# Side-chain substitutions in a minibinder against a peptidoglycan lytic exotransglycosylase

The target is a peptidoglycan lytic exotransglycosylase from Enterobacteriaceae, a type of enzyme that cuts the sugar strands of the bacterial cell wall. The site is mostly helical, with some loop residues, and mixes hydrophobic side chains with polar and charged ones.

Target sequence: MKLRWFAFLIVLLAGCSSKHDYTNPPWNAKVPVQRAMQWMPISQKAGAAWGVDPQLITAIIAIESGGNPNAVSKSNAIGLMQLKASTSGRDVYRRMGWSGEPTTSELKNPERNISMGAAYLNILETGPLAGIEDPKVLQYALVVSYANGAGALLRTFSSDRKRRSAKSTIWMLTSSSIT

The binder is a helical minibinder of 94 residues, and its starting sequence is: SEKEQRKQVKLAMKQLGMQVVEILKRKRRNGGKSTDDDDAKYNKLHAFIQVALVVYKDPLLVEVLKELEEELVEKHPEEAEELEEFFENVFAAA

The predicted pose of the binder on its target:
């Protein structure tokens, strides 16, 4: 019932709403996912190195760059996983024991971008999301963290009476980020 | 447990769903007009859910999203038609 009715509605909204509608045009994941899959050998290597599921890496590549290693956003997110030199890139450098931040050229290199993106996912998994024990829950929490940032997600979980360690992680994150 | 897993996946997805609700509420309060920023957020939320469906092919995620849609539509009647449209587009493209 809803699928048929909805198909008719989509046609009307697409024709009418192109100027003022937030659904114009609906994004389709299949092509970006296919493009992202072309990087799977690199994603598998980076995933093995950082303990991150290469399917998650593929999902993020599809969403963030559509598989384009040269993508640059208005906010200077760069490459396949849309890393920012001064934030996520610097966090990865700190994790490695390095000072400074990656260059634009480094972030446009597919192997380096995916390797640093996998490292960043490990930072999220072992830091703000460390209280999440179930692997499938963690998988979806990591997806949501890219969409929302880890803080908002952890507040959602804190309304659950079983989320004690996640609350502790939020406290540490908010305390360390008083810059 | 499988019950706790389902509950927690739903809580994670609800965070995204509530952002869609807030965008739609702002649009309604602004006479049916949305900002470029809210349009970009809406499209990114749509893309995240759609990619998760395509990449993982997880029947649990499908069930959770259908439950979430029903809950959000019930709790936000003024946004119901647009919420139904959001989820229909997500499922149709996946």
């Amino acid at each position: 019932m809803k699928l048929r009715w909805f198909a008719f509605l989509i046609v009307l909204l697409a024709g009418c709403s192109s100027k003022h509608d937030y659904t114009n045009p609906p994004w389709n994941a299949k092509v970006p996912v296919q493009r992202a899959m072309q990087w799977m050998p690199i994603s598998q290597k980076a995933g093995a190195a950082w303990g991150v599921d290469p399917q998650l890496i593929t999902a993020i590549i599809a969403i963030e760059s559509g598989g384009n290693p040269n993508a640059v956003s208005k906010s200077n997110a760069i490459g396949l996983m849309q890393l920012k030199a001064s934030t996520s890139g610097r966090d990865v450098y700190r994790r490695m024991g390095w000072s400074g931040e990656p260059t634009t050229s480094e972030l446009k290199n597919p192997e380096r971008n995916i390797s640093m993106g996998a490292a960043y996912l490990n930072i999220l998994e072992t830091g703000p999301l460390a209280g999440i024990e179930d692997p499938k829950v963690l998988q979806y929490a990591l997806v949501v963290s890219y969409a929302n940032g880890a803080g908002a997600l952890l507040r959602t979980f804190s309304s659950d009476r079983k989320r004690r360690s996640a609350k502790s992680t939020i406290w540490m994150l908010t305390s360390s980020s008083i810059t | 447990s499988e019950k706790e897993q389902r509950k927690q996946v739903k809580l994670a997805m609800k965070q995204l769903g509530m952002q869609v609700v807030e965008i739609l509420k702002r649009k309604r309060r602004n006479g049916g007009k949305s900002t470029d920023d809210d349009d970009a957020k809406y499209n990114k939320l749509h893309a995240f859910i759609q990619v998760a469906l395509v990449v993982y092919k997880d029947p649990l995620l499908v069930e959770v999203l259908k439950e979430l849609e029903e809950e959000l539509v019930e709790k936000h009647p003024e946004e119901a038609e647009e919420l139904e449209e959001f989820f229909e587009n997500v499922f149709a493209a996946a």

Each design below is made from the current lead, the best variant so far, and ranked against it. All the structures and outcomes are computational predictions about the interface, and none is a laboratory measurement.

1. What does Q19Y do to the starting design? The binder's Q19, on helix 1, hydrogen bonds to the target's N148. With tyrosine there, the design is less likely to bind, by the model. Y19 finds no stable partner, and the binder's V9 and F48 lose touch with the target's V137 and A147, respectively. The ring probably gives up a useful hydrogen bond and offers nothing in return.

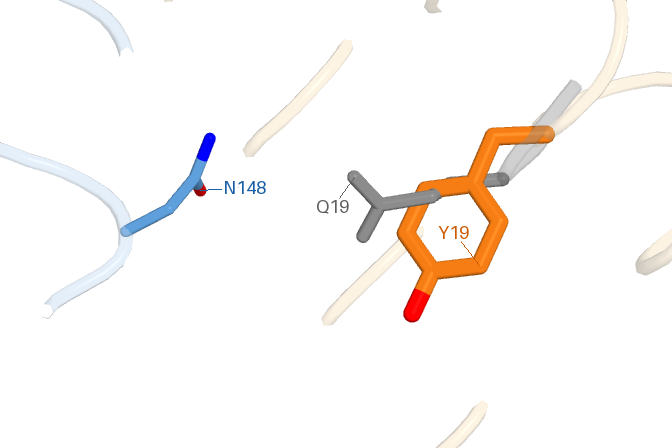
Q19Y beside the target's N148, with the old side chain in gray, the new one in orange and target residues in blue. Here and below, any dashes link polar atoms that lie close in one sampled model; the description keeps to bonds found in a majority of the models.

2. How does Q5N+E85I fare? The binder's Q5 hydrogen bonds to the target's D134 and lies against K136 and V137, while E85, on binder helix 4, touches the target's T23. The model rates this design less likely to bind. N5 keeps D134 and V137 but no longer reaches K136, and I85 still meets T23. The shorter amide may be the cause, though this pair alone cannot separate the two substitutions.

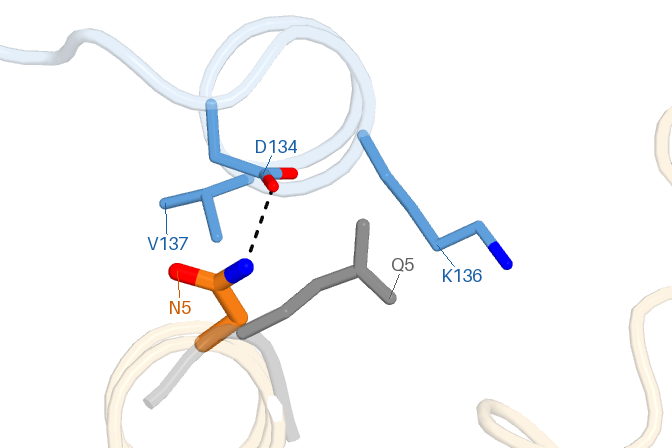
Q5N with the target's D134, K136 and V137.

3. What about K7R? The binder's K7, on helix 1, has no lasting contact with the target. By the model, the arginine version is more likely to bind, and it becomes the current lead. R7 forms a salt bridge with the target's D160 and rests against R164, while the binder's L11 also meets D160. Arginine's flat guanidinium group pairs well with a carboxylate, which seems to outweigh the like charge of R164.

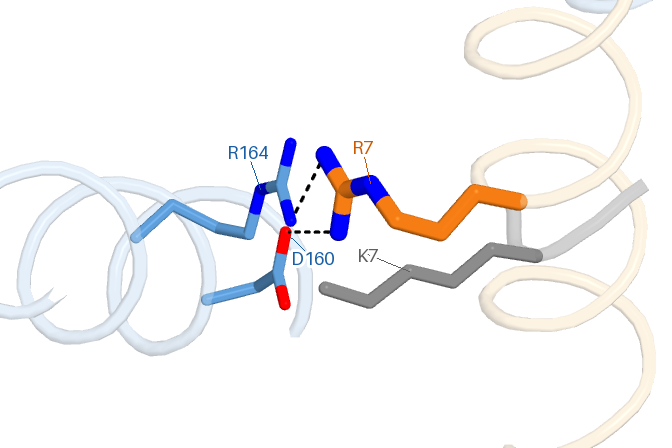
K7R with the target's D160 and R164.

4. What happens with Q5N alone? In the current lead, Q5 hydrogen bonds to the target's D134 and leans on K136. This design is far less likely to bind, according to the model. N5 keeps the hydrogen bond and touches the target's V137, but both it and the binder's L60 lose K136. Asparagine is one methylene shorter than glutamine, so reach appears to matter here even when the hydrogen bond survives.

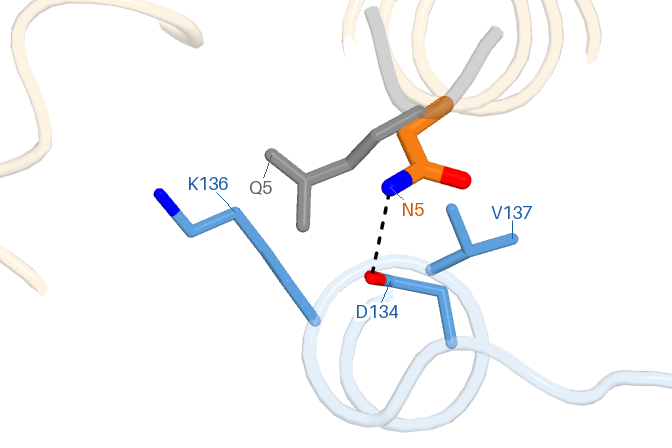
Q5N near the target's D134, K136 and V137.

5. How does Q15S+L16V compare? On binder helix 1, Q15 touches the target's A152 and L16 touches its V144. The pair makes binding more likely in the model, and both substitutions are carried forward. S15 sits against the target's L153 and T156, and V16 keeps V144. Smaller side chains may let the helix settle more snugly, but neither substitution can take the credit alone.

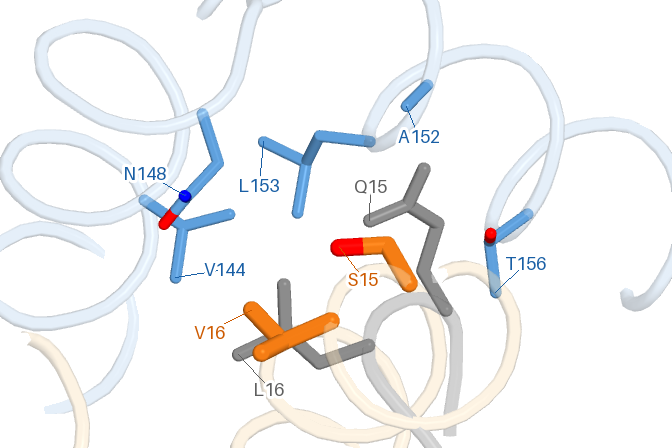
Q15S+L16V among the target's V144, N148, A152, L153 and T156.

6. What follows from S15D? The binder's new serine lies against the target's L153 and T156. Aspartate leaves the design less likely to bind, by the model, so serine stays. D15 retains only L153, and the binder's R7 and L11 lose their packing against the target's R164 and F157, respectively. A carboxylate is costly to pull out of water and probably suits a spot beside leucine poorly.

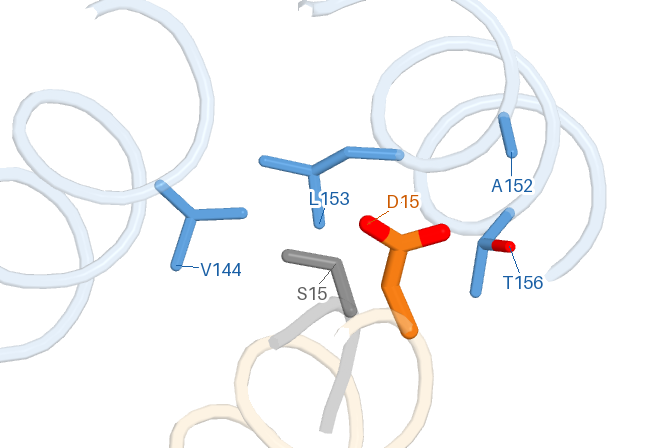
S15D with the target's V144, A152, L153 and T156.

7. Does D39H change the picture? D39, on binder helix 2, only grazes the target's Y22. The model finds the design about as likely to bind as the current lead, which stays in place. H39 just brushes the target's T23, suggesting that this position is too peripheral for the swap to count.

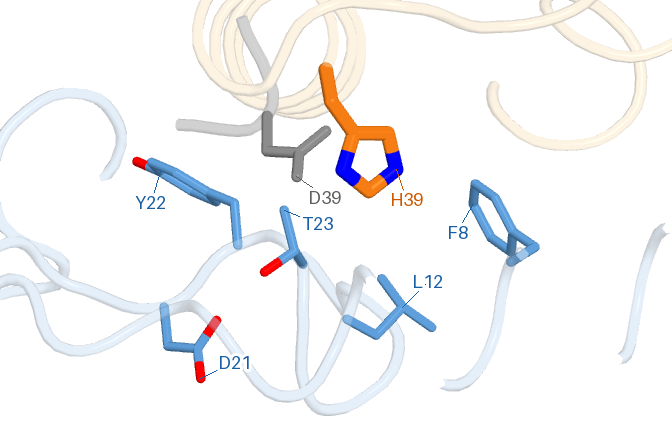
D39H near the target's D21, Y22 and T23.

8. What is the effect of Y56L? The binder's Y56, at the end of helix 2, nestles among the target's Q55, A59, Q139 and Y140. The predicted likelihood of binding hardly moves, and tyrosine is kept. Of those partners, the leucine holds only Y140. The ring's other contacts may contribute less than their spread suggests.

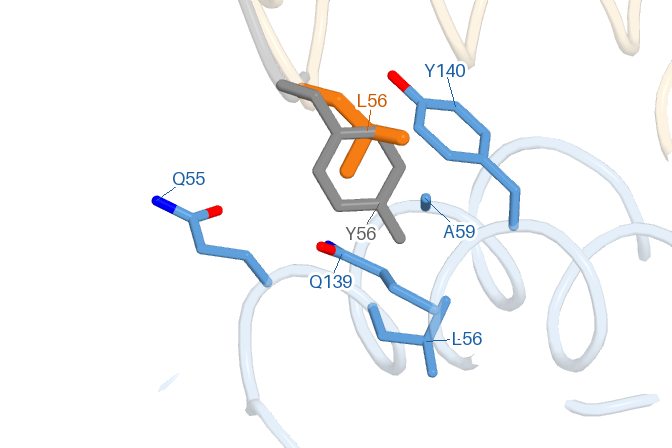
Y56L with the target's Q55, A59, Q139 and Y140.

9. Where does H46F rank? H46, on binder helix 2, makes glancing contact with the target's P26. By the model, the design is no more or less likely to bind, and it is set aside. F46 lies against the target's W27, but the binder's F48 and Y56 lose the target's A147 and A59, respectively. The gain and losses may cancel.

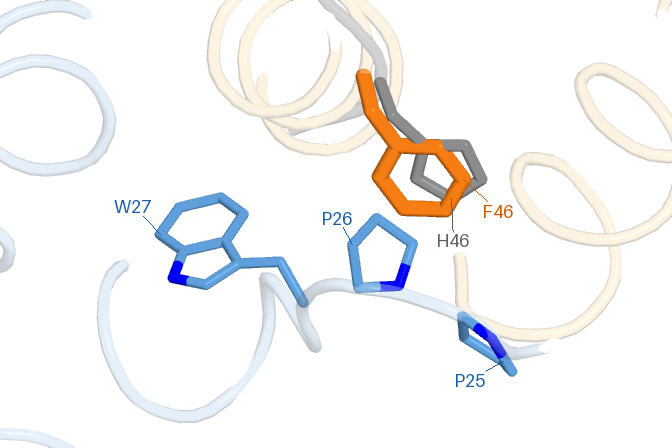
H46F beside the target's P25, P26 and W27.

10. What comes of S34A? S34, in a binder loop, touches the target's Y22 and hydrogen bonds to it. Binding is about equally likely in the model, so the current lead stands. A34 still touches Y22 but has no hydroxyl for the hydrogen bond. That bond probably adds little, as is common where water can substitute.

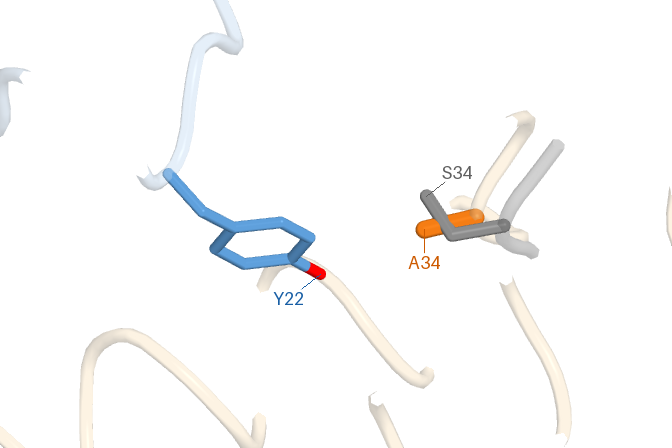
S34A next to the target's Y22.

11. How does F48I play out? F48, in the middle of binder helix 2, contacts the target's I63, V143, V144 and A147. This design is more likely to bind, by the model, and takes over as the current lead. I48 meets the target's I63, A147 and N148, while the binder's K44, H46 and D58 gain packing against the target's I63, W27 and K136, respectively. A compact, branched side chain may fit this hydrophobic patch while letting its neighbors come closer.

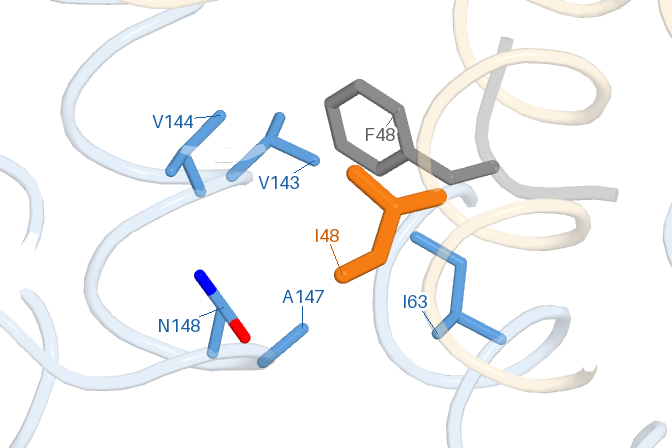
F48I among the target's I63, V143, V144, A147 and N148.

12. And I48V? The binder's isoleucine touches the target's I63, A147 and N148. The model sees little difference in how likely the design is to bind, and isoleucine remains. V48 keeps only I63. Since valine matches isoleucine and isoleucine outranks phenylalanine, modest size seems more important here than the extent of contact.

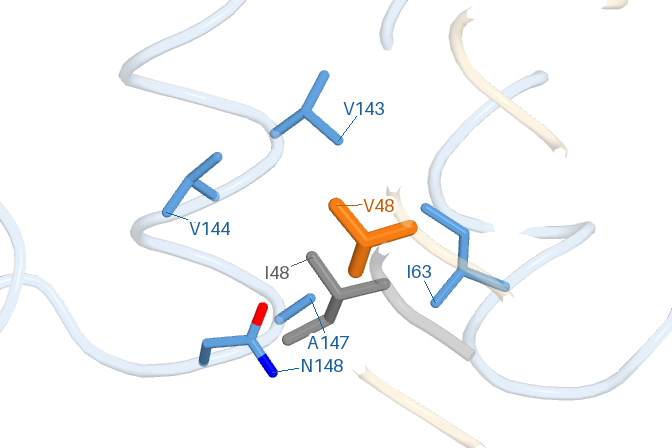
I48V with the target's I63, V143, V144, A147 and N148.

13. What does V9L+Y56F do? The binder's V9 rests on the target's V137 and Y140, and its Y56 on the target's Q55, Q139 and Y140. The design comes out about as likely to bind in the model, and neither substitution is kept. L9 loses V137, while F56 adds the target's L56, A59 and V143. The two changes could offset each other, or each could matter little.

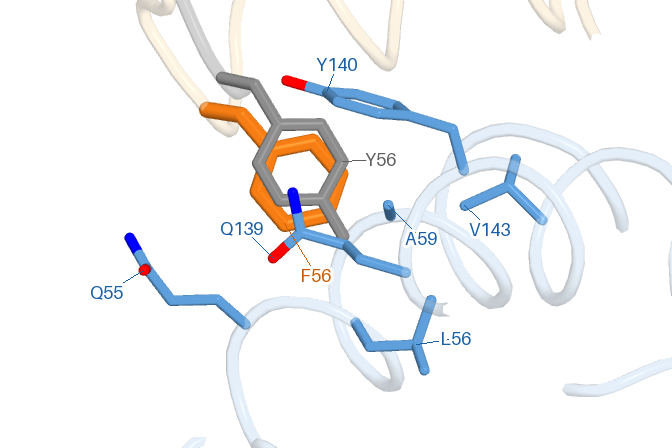
Y56F among the target's Q55, L56, A59, Q139, Y140 and V143.

14. How does A52Y+N89L turn out? The binder's A52 skims the target's Y140, and N89, on binder helix 4, touches the target's P26. By the model, the result is less likely to bind. Y52 hydrogen bonds to the backbone of Y140 and presses against Y140, V143 and V144, while L89 makes no consistent contact. The binder's H46, Y56 and D58 all lose some packing. The bulky tyrosine may displace its neighbors, though losing P26 could also be responsible.

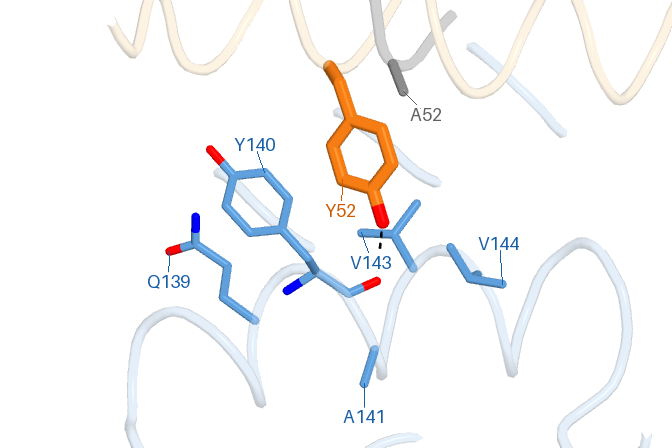
A52Y beside the target's Y140, V143 and V144.

15. What about E88N? E88, on binder helix 4, has no regular partner on the target. The modelled chance of binding is essentially unchanged, and the current lead stays. N88 has no such partner either, and despite a few shifted contacts elsewhere, the position probably lies outside the working interface.

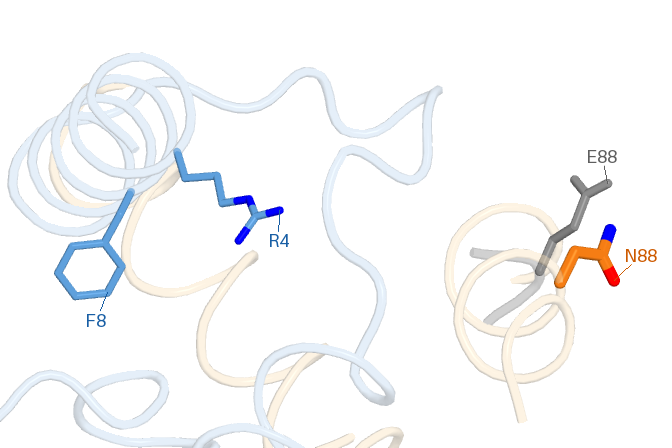
E88N with the target's R4 and F8.

16. How does V54E compare? V54, on binder helix 2, sits against the target's A29 and V33. The model judges this design about as likely to bind as the current lead, so valine is retained. E54 keeps both partners and adds a salt bridge to the target's K30, while the binder's S15, H46 and Q50 each lose some packing. The salt bridge may only just repay those losses and the cost of taking the charges out of water.

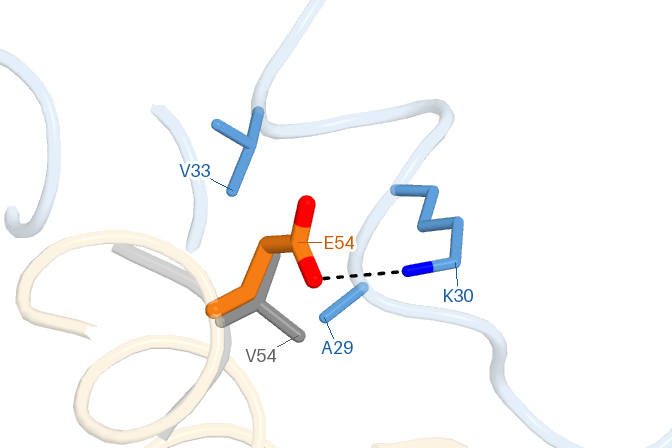
V54E near the target's A29, K30 and V33.

The best design overall is design 11, which carries K7R+Q15S+L16V+F48I. By the model, it is far more likely to bind than the starting design, and its interface is predicted with confidence.

Its sequence is: SEKEQRRQVKLAMKSVGMQVVEILKRKRRNGGKSTDDDDAKYNKLHAIIQVALVVYKDPLLVEVLKELEEELVEKHPEEAEELEEFFENVFAAA

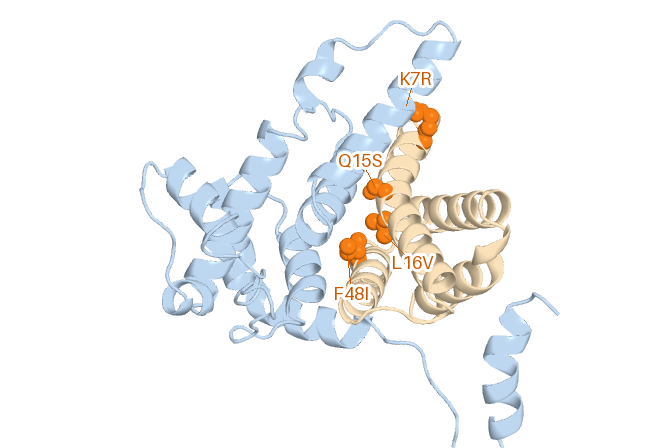
The whole final complex, with the target in pale blue, the binder in pale orange and the side chains that differ from the start as orange spheres.

So what does this target want from a binder? The predictions favor an interface carried by binder helices 1 and 2. On helix 1, they favor glutamine at position 5, long enough to reach the target's D134 and K136, and arginine at 7 to pair with the target's D160. Serine at 15 and valine at 16 are favored as a pair, facing the target's L153, T156 and V144.

On helix 2, the predictions favor isoleucine or valine at position 48, against the target's I63. The binder's V51 and V55 cover the hydrophobic surface around the target's V33 and A59, while its K44 and nearby loop residue D58 form salt bridges with the target's E64 and K136, although none of these binder positions is varied here. Binder position 56 accepts leucine as well as tyrosine against the target's Y140, and the substitutions tried at 34, 39, 46, 54 and 88 make little predicted difference.

The predictions argue against shortening the binder's Q5, placing aspartate at 15, or using tyrosine at 19 or phenylalanine at 48. They also disfavor A52Y+N89L as a pair. Overall, they seem to reward side chains that fit alongside their neighbors more than those that simply touch more of the target.